# Shaping a nanobody against primosomal replication protein N

The surface this nanobody covers is mostly beta strand, bordered by loops and a little helix. It belongs to the target, primosomal replication protein N from Burkholderiaceae.

Target: MDSRAGPVVEPRLAESGFDPVNQVRLTGELVGKETLRYTPAGIPILDARLAHRCEVTQAGHRRQVEFDIALSFSGPLAQRADGLRLGQAIDAIGFLAPRRRQSKSLTLHVTRYAAIDPASHEPNSN

Starting nanobody: DVQLVESGGGLVQPGGSLRLSCAASESISSIHMIAWYRQGPGEQRELVAVIVSGGTTDYADSVKGRFTISRDNAKNMVYLLMSNLRPEDTAVYYCNRLFYSPWGQGTQVTVSS

The predicted pose of the binder on its target:
Amino acid sequence: MDSRAGPVVEPRLAESGFDPVNQVRLTGELVGKETLRYTPAGIPILDARLAHRCEVTQAGHRRQVEFDIALSFSGPLAQRADGLRLGQAIDAIGFLAPRRRQSKSLTLHVTRYAAIDPASHEPNSN
Amino acid sequence: DVQLVESGGGLVQPGGSLRLSCAASESISSIHMIAWYRQGPGEQRELVAVIVSGGTTDYADSVKGRFTISRDNAKNMVYLLMSNLRPEDTAVYYCNRLFYSPWGQGTQVTVSS
């Protein structure tokens, strides 16, 4: 193993103290849900979409934020999430990654979630 | 804030059709997603149809193939065309831009003989 010739300097990752973080928490409403499917290894996968809206302050100004994002649930979590109805409010935690190596869009790969009971929310009753 | 006002509800016999309208107070072209929800007597509110700004739609399983959501950005309108109505479709129907806290009054749909 002697092919390290050339001017390339090895990266110094071990000394940087770098601890990468990739954790995202979003609340939203389930606005798409596909059929539960399985990988060749038998792992359950559920693909869904979460719609998010909030107001944030950025540079002293209020900004409305609205988007939908793909969700992916795997394993036993996917089997539980398959019971969610369209419109279910959820609080999801996971990490962002493309679905496929070449994808330009990101998916939230959910590692945990809590379903919010919409029966505790009333419509405006004016 | 955008106000959304529902209309077009009424009494219809099973198998009938009805078109609901959702009128927006501002341009809907800047709103990413609008949806129709319904709440039947003693029931939880459920999302029945959603449309995004790019035109993609999705539906609850209970209404797939019977309901069609559409948007007309030039008229600031969102519609829900309901076909082959069933008694279990009886509900107050609301349009909203997701999780939007102030709901409108909704429009009542009653499917009964």

All structures and changes in binding here are predicted, not measured. Numbering is sequential along each chain and follows no antibody scheme. Each trial alters the nanobody and is compared with the parent, the best design so far.

## The three binding loops

Q: The starting design has no reliable pose, so its contacts are unknown. Does Asp58Leu, in CDR2, sacrifice binding strength?

A: Yes, predicted strength falls. The pose remains uncertain, so no contact explains why.

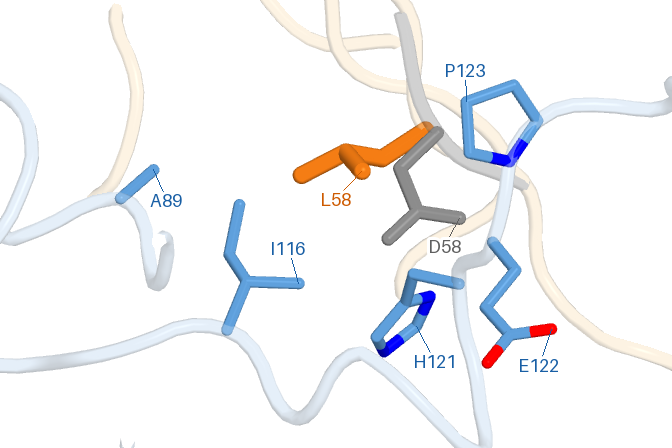
Asp58Leu near target Ala89, Ile116 and His121 to Pro123, with the old binder laid onto the new pose (old side chain gray, new orange, target blue). Each close-up shows one of several predicted models, with close polar atoms joined by dashes; the text counts only contacts that most of the models share.

Q: Assuming Pro102Glu were built, changing an equally unplaced CDR3 residue, would it beat the parent?

A: Probably not; it is predicted to fall short, again with no pose to interpret.

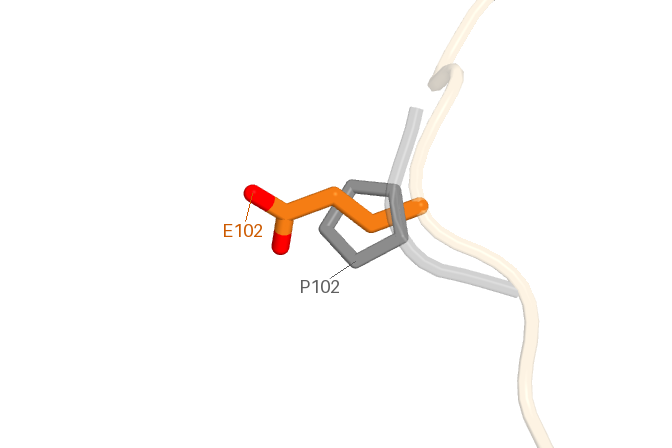
Pro102Glu, with the old binder laid onto the new pose and no target residue close enough to draw.

Q: Is there any benefit from Met33Val + Asp58Asn + Ser101Arg, one substitution in each loop?

A: Yes, a predicted benefit, and this becomes the parent. A definite pose emerges. Val33 rests on target Ala51, its backbone hydrogen-bonding to target Glu66. Asn58 lies against target Val31 and Gly32 and hydrogen-bonds to the Val31 backbone, while Arg101 grazes target Asn126. No single substitution can claim the credit.

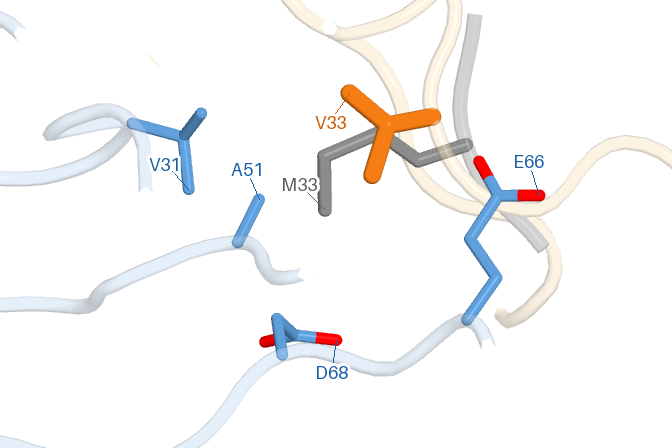
Met33Val beside target Val31, Ala51, Glu66 and Asp68.

## The charged patch and the strand edge

Q: Arg97, in CDR3, forms a salt bridge with target Glu66 while lying against the like-charged target Arg53. How does binding shift, if at all, with Arg97Asp?

A: Predicted binding shifts sharply downward, and the pose becomes unreliable. Aspartate might suit Arg53, but it would repel Glu66, whose salt bridge appears to matter more.

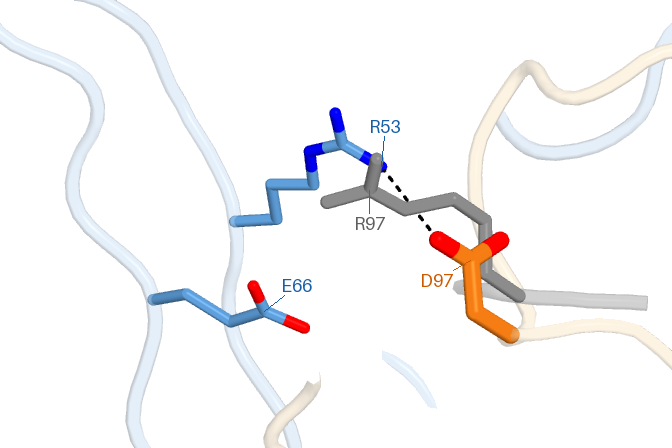
Arg97Asp with target Arg53 and Glu66.

Q: Arg101 only brushes target Asn126. How does Arg101Lys stack up against the parent?

A: Roughly level in predicted binding, so arginine stays. Lysine leans on target His121 instead, suggesting that either long, positive side chain serves at this margin.

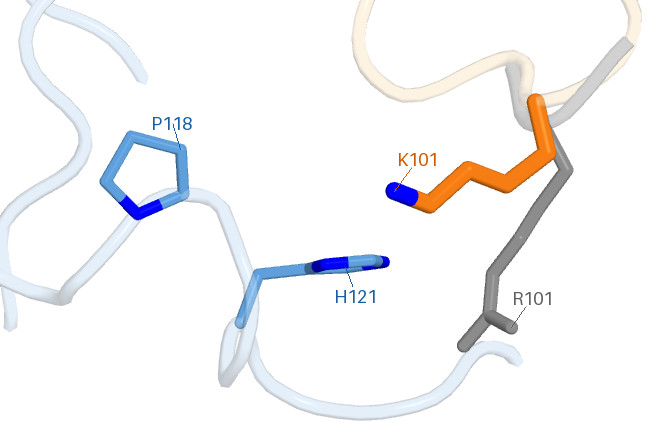
Arg101Lys near target Pro118 and His121.

Q: Asn58 hydrogen-bonds to the backbone of target Val31. Does Asn58His sacrifice binding strength?

A: Yes, predicted strength drops, and the pose is no longer dependable. A bulkier ring may be unable to reproduce the small amide's fit against the strand.

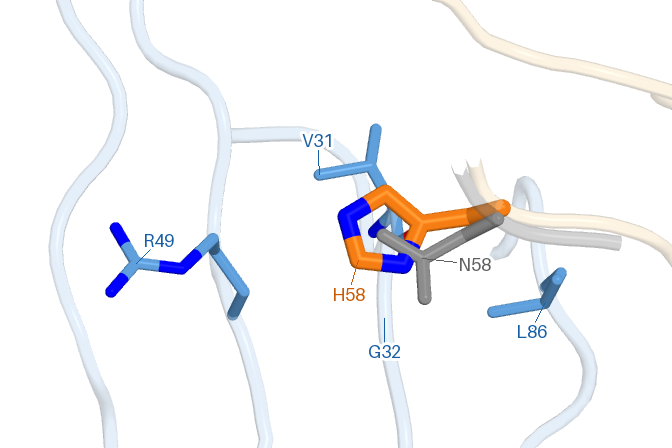
Asn58His beside target Val31, Gly32, Arg49 and Leu86.

Q: Leu98, in CDR3, contacts target Glu29, Ala51, His52 and Arg53, with a backbone hydrogen bond to the last. Would Leu98His beat the parent?

A: Probably not; they are predicted to be even, and leucine stays. Histidine touches only Arg53, hydrogen-bonding to its backbone, so leucine's wider packing seems dispensable.

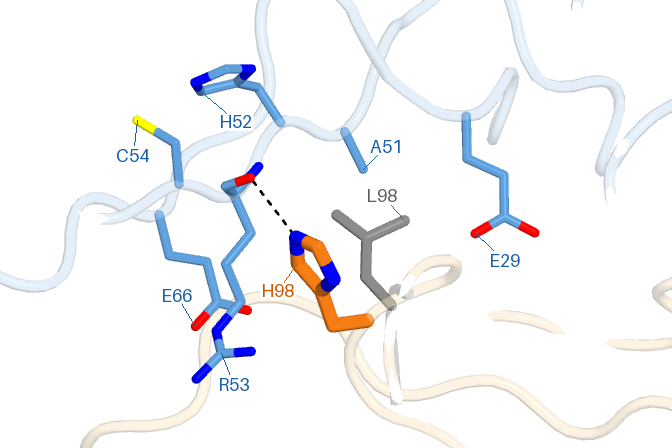
Leu98His among target Glu29, Ala51 to Cys54 and Glu66.

## The rim and the central strands

Q: Ser30, in CDR1, skims target Glu66, Val33 sits on target Ala51, and Tyr100, in CDR3, skims target Arg53. Any benefit from Ser30Gln + Val33Arg + Tyr100Phe?

A: None. The set is a large predicted liability and leaves no trustworthy pose. Arginine may crowd valine's place, though the other substitutions could contribute.

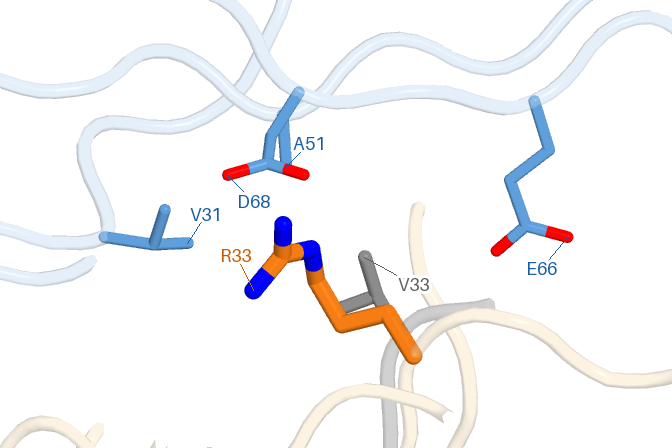
Val33Arg with target Val31, Ala51, Glu66 and Asp68.

Q: Like Ser30 and Tyr100, Tyr59 in CDR2 makes only a glancing contact, in its case with target Leu86. How does binding shift with Ser30Arg + Tyr59Pro + Tyr100Asp?

A: Steeply downward in the prediction, with the pose unresolved. Proline could distort the nanobody's strand, but these light contacts identify no culprit.

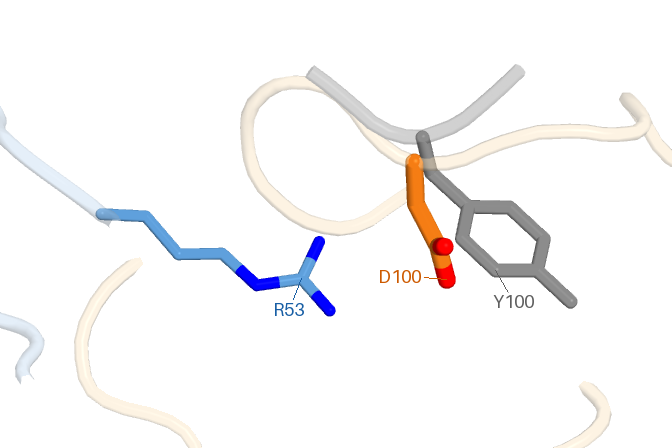
Tyr100Asp beside target Arg53.

Q: How does Ser30Asn + Tyr59Phe + Leu98Arg, altering two rim positions and the leucine against target Ala51 and Arg53, stack up?

A: Far behind in predicted binding, without a settled pose. Arg98 could bring positive charge too near target Arg53, although its effect is not isolated.

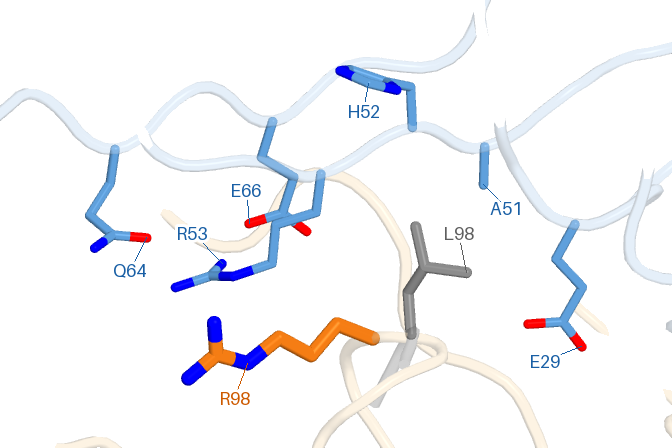
Leu98Arg among target Glu29, Ala51 to Arg53, Gln64 and Glu66.

Q: Does Tyr59Val + Leu98Lys + Tyr100Arg, replacing that leucine and the tyrosines at target Leu86 and Arg53, sacrifice strength?

A: Yes, predicted strength falls heavily, and no clear pose survives. Added positive charge near target Arg53 is again a plausible, unproven cause.

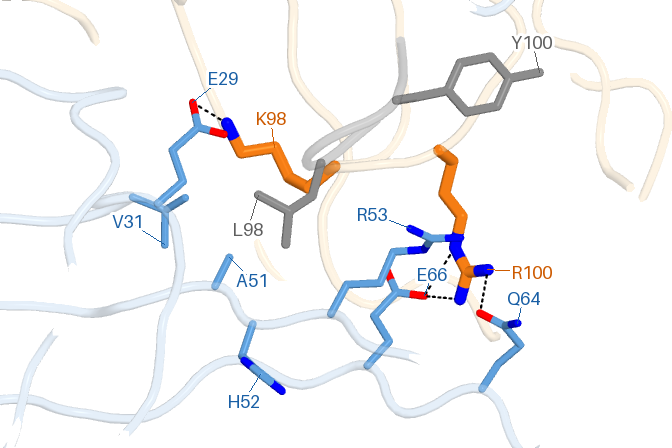
Leu98Lys and Tyr100Arg near target Glu29, Val31, Ala51 to Arg53, Gln64 and Glu66.

## CDR2 near target Val31 and Leu86

Q: Asn58 still lies along target Val31 and Gly32. Would Asn58Arg beat the parent?

A: Probably not; it is expected to fall short. Arginine gains a salt bridge with target Glu34 but presses against the positive target Arg49 and gives up the Val31 hydrogen bond. As with histidine, a larger residue seems a poor exchange for that bond.

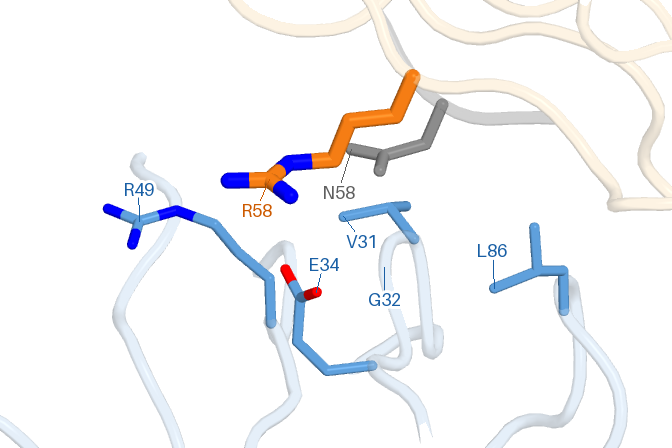
Asn58Arg with target Val31, Gly32, Glu34, Arg49 and Leu86.

Q: Tyr59 just reaches target Leu86. Any benefit from Tyr59Phe alone?

A: No predicted benefit, no harm, and tyrosine stays. Phenylalanine keeps the faint contact, so the hydroxyl seems unimportant. The earlier loss with Ser30Asn + Tyr59Phe + Leu98Arg therefore probably comes from the other substitutions.

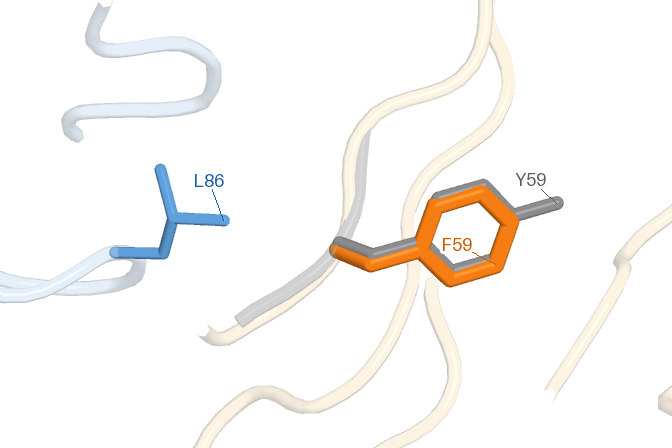
Tyr59Phe beside target Leu86.

## CDR3 between target Glu29 and Arg53

Q: Phe99 covers target Gly28 and Glu29 and makes a backbone hydrogen bond to target Arg53, while Tyr59 and Tyr100 remain peripheral. How does binding shift with Tyr59His + Phe99Arg + Tyr100Ala?

A: Predicted binding shifts strongly upward, making this the parent. Arg99 keeps the hydrogen bond and forms salt bridges with target Glu29 and Glu122, while His59 and Ala100 touch only lightly. The pose moves: the nanobody's Val33, Tyr37 and Val52 gain contacts with target Asp68, Glu29 and Val31 respectively, and its His32 leaves target Glu66 to Asp68. Charge pairing may help, but it cannot be separated from the other changes.

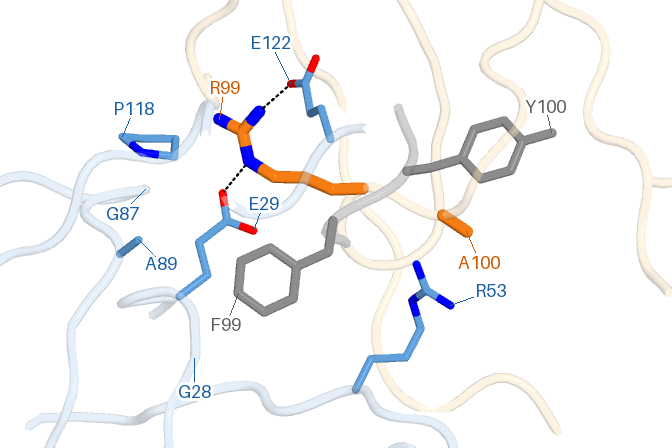
Phe99Arg and Tyr100Ala amid target Gly28, Glu29, Arg53, Gly87, Ala89, Pro118 and Glu122.

Q: Leu98 now lies on target Ala51, His52 and Arg53, keeping its backbone hydrogen bond. How does Leu98Pro stack up?

A: Ahead in predicted binding, and it becomes the parent. Proline gives up that bond and nestles against target Glu29, Val31 and Ala51. The nanobody's Asp1 gains a salt bridge with target Arg53, which Arg97 and Arg99 also approach. Arg99 loses its salt bridge to target Glu29, and Asn58 its contact with target Leu86. The compact ring may fit better or steady the loop enough to offset these losses.

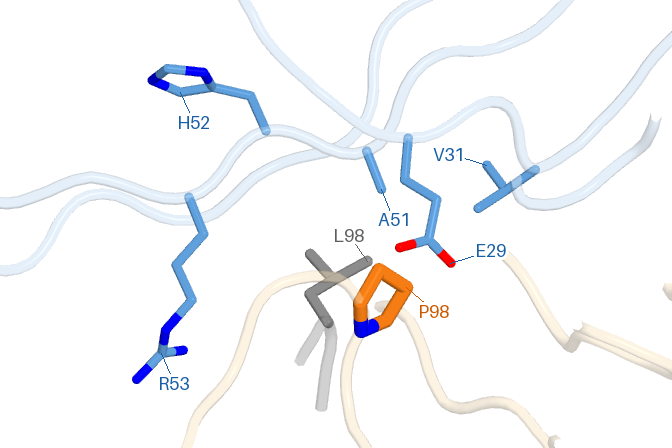
Leu98Pro among target Glu29, Val31 and Ala51 to Arg53.

Q: With Pro98 seated on target Glu29, Val31 and Ala51, does Pro98Tyr sacrifice strength?

A: Yes, the predicted loss is large. Tyrosine spreads over target Gly28, Glu29 and Ala51 to Arg53, hydrogen-bonds to the Glu29 backbone and leaves Val31. Asn58 regains target Leu86, but Asp1 and Ala100 lose target Arg53. Its bulk probably displaces more useful contacts than it adds.

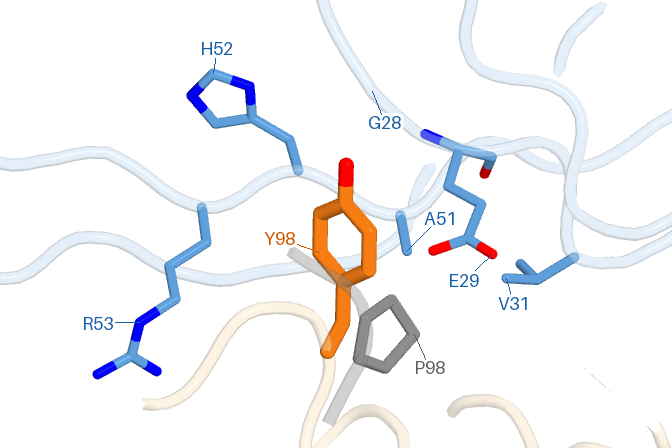
Pro98Tyr among target Gly28, Glu29, Val31 and Ala51 to Arg53.

Q: Val50, in CDR2, meets target Val31, Arg97 pairs with target Glu66, and Ala100 rests on target Arg53. Would Val50Ile + Arg97Gln + Ala100Leu beat the parent?

A: Probably not; it is predicted to fall far short, with no reliable pose. Removing the Glu66 salt bridge is a likely cause, echoing Arg97Asp, though the two enlarged side chains may also interfere.

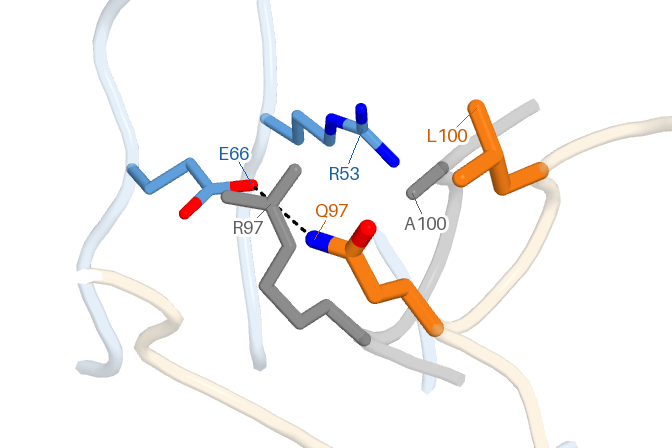
Arg97Gln and Ala100Leu with target Arg53 and Glu66.

## What this target wants

The best design carries Met33Val + Asp58Asn + Tyr59His + Leu98Pro + Phe99Arg + Tyr100Ala + Ser101Arg. It has a confidently modelled interface and far better predicted binding than the start.

Final nanobody: DVQLVESGGGLVQPGGSLRLSCAASESISSIHVIAWYRQGPGEQRELVAVIVSGGTTNHADSVKGRFTISRDNAKNMVYLLMSNLRPEDTAVYYCNRPRARPWGQGTQVTVSS

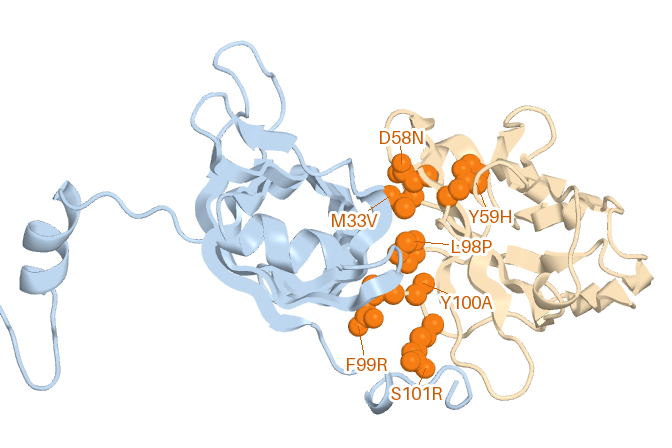
The final complex, with the target pale blue, the binder pale orange and side chains that differ from the start as orange spheres.

The predictions favor compact side chains on the target's central strands: Pro98, Val50 and Val52 around target Val31, with Asn58 hydrogen-bonding to its backbone. Around that center, they favor Arg97 paired with target Glu66. The modelled interface also has Asp1 paired with target Arg53, Tyr37 and Ser53 hydrogen-bonding to target Glu29 and Asp68 respectively, and Leu47 on target Leu86, though none of these four is tested. Val33, Arg99 and Ala100 fit too, but arrive only in combinations. Nanobody positions 59 and 101 tolerate conservative changes.

The predictions argue against reversing the charge at nanobody position 97, placing histidine or arginine at 58, or putting tyrosine at 98. Less certainly, they discourage arginine at 33 and added positive charge at 98 or 100, near target Arg53.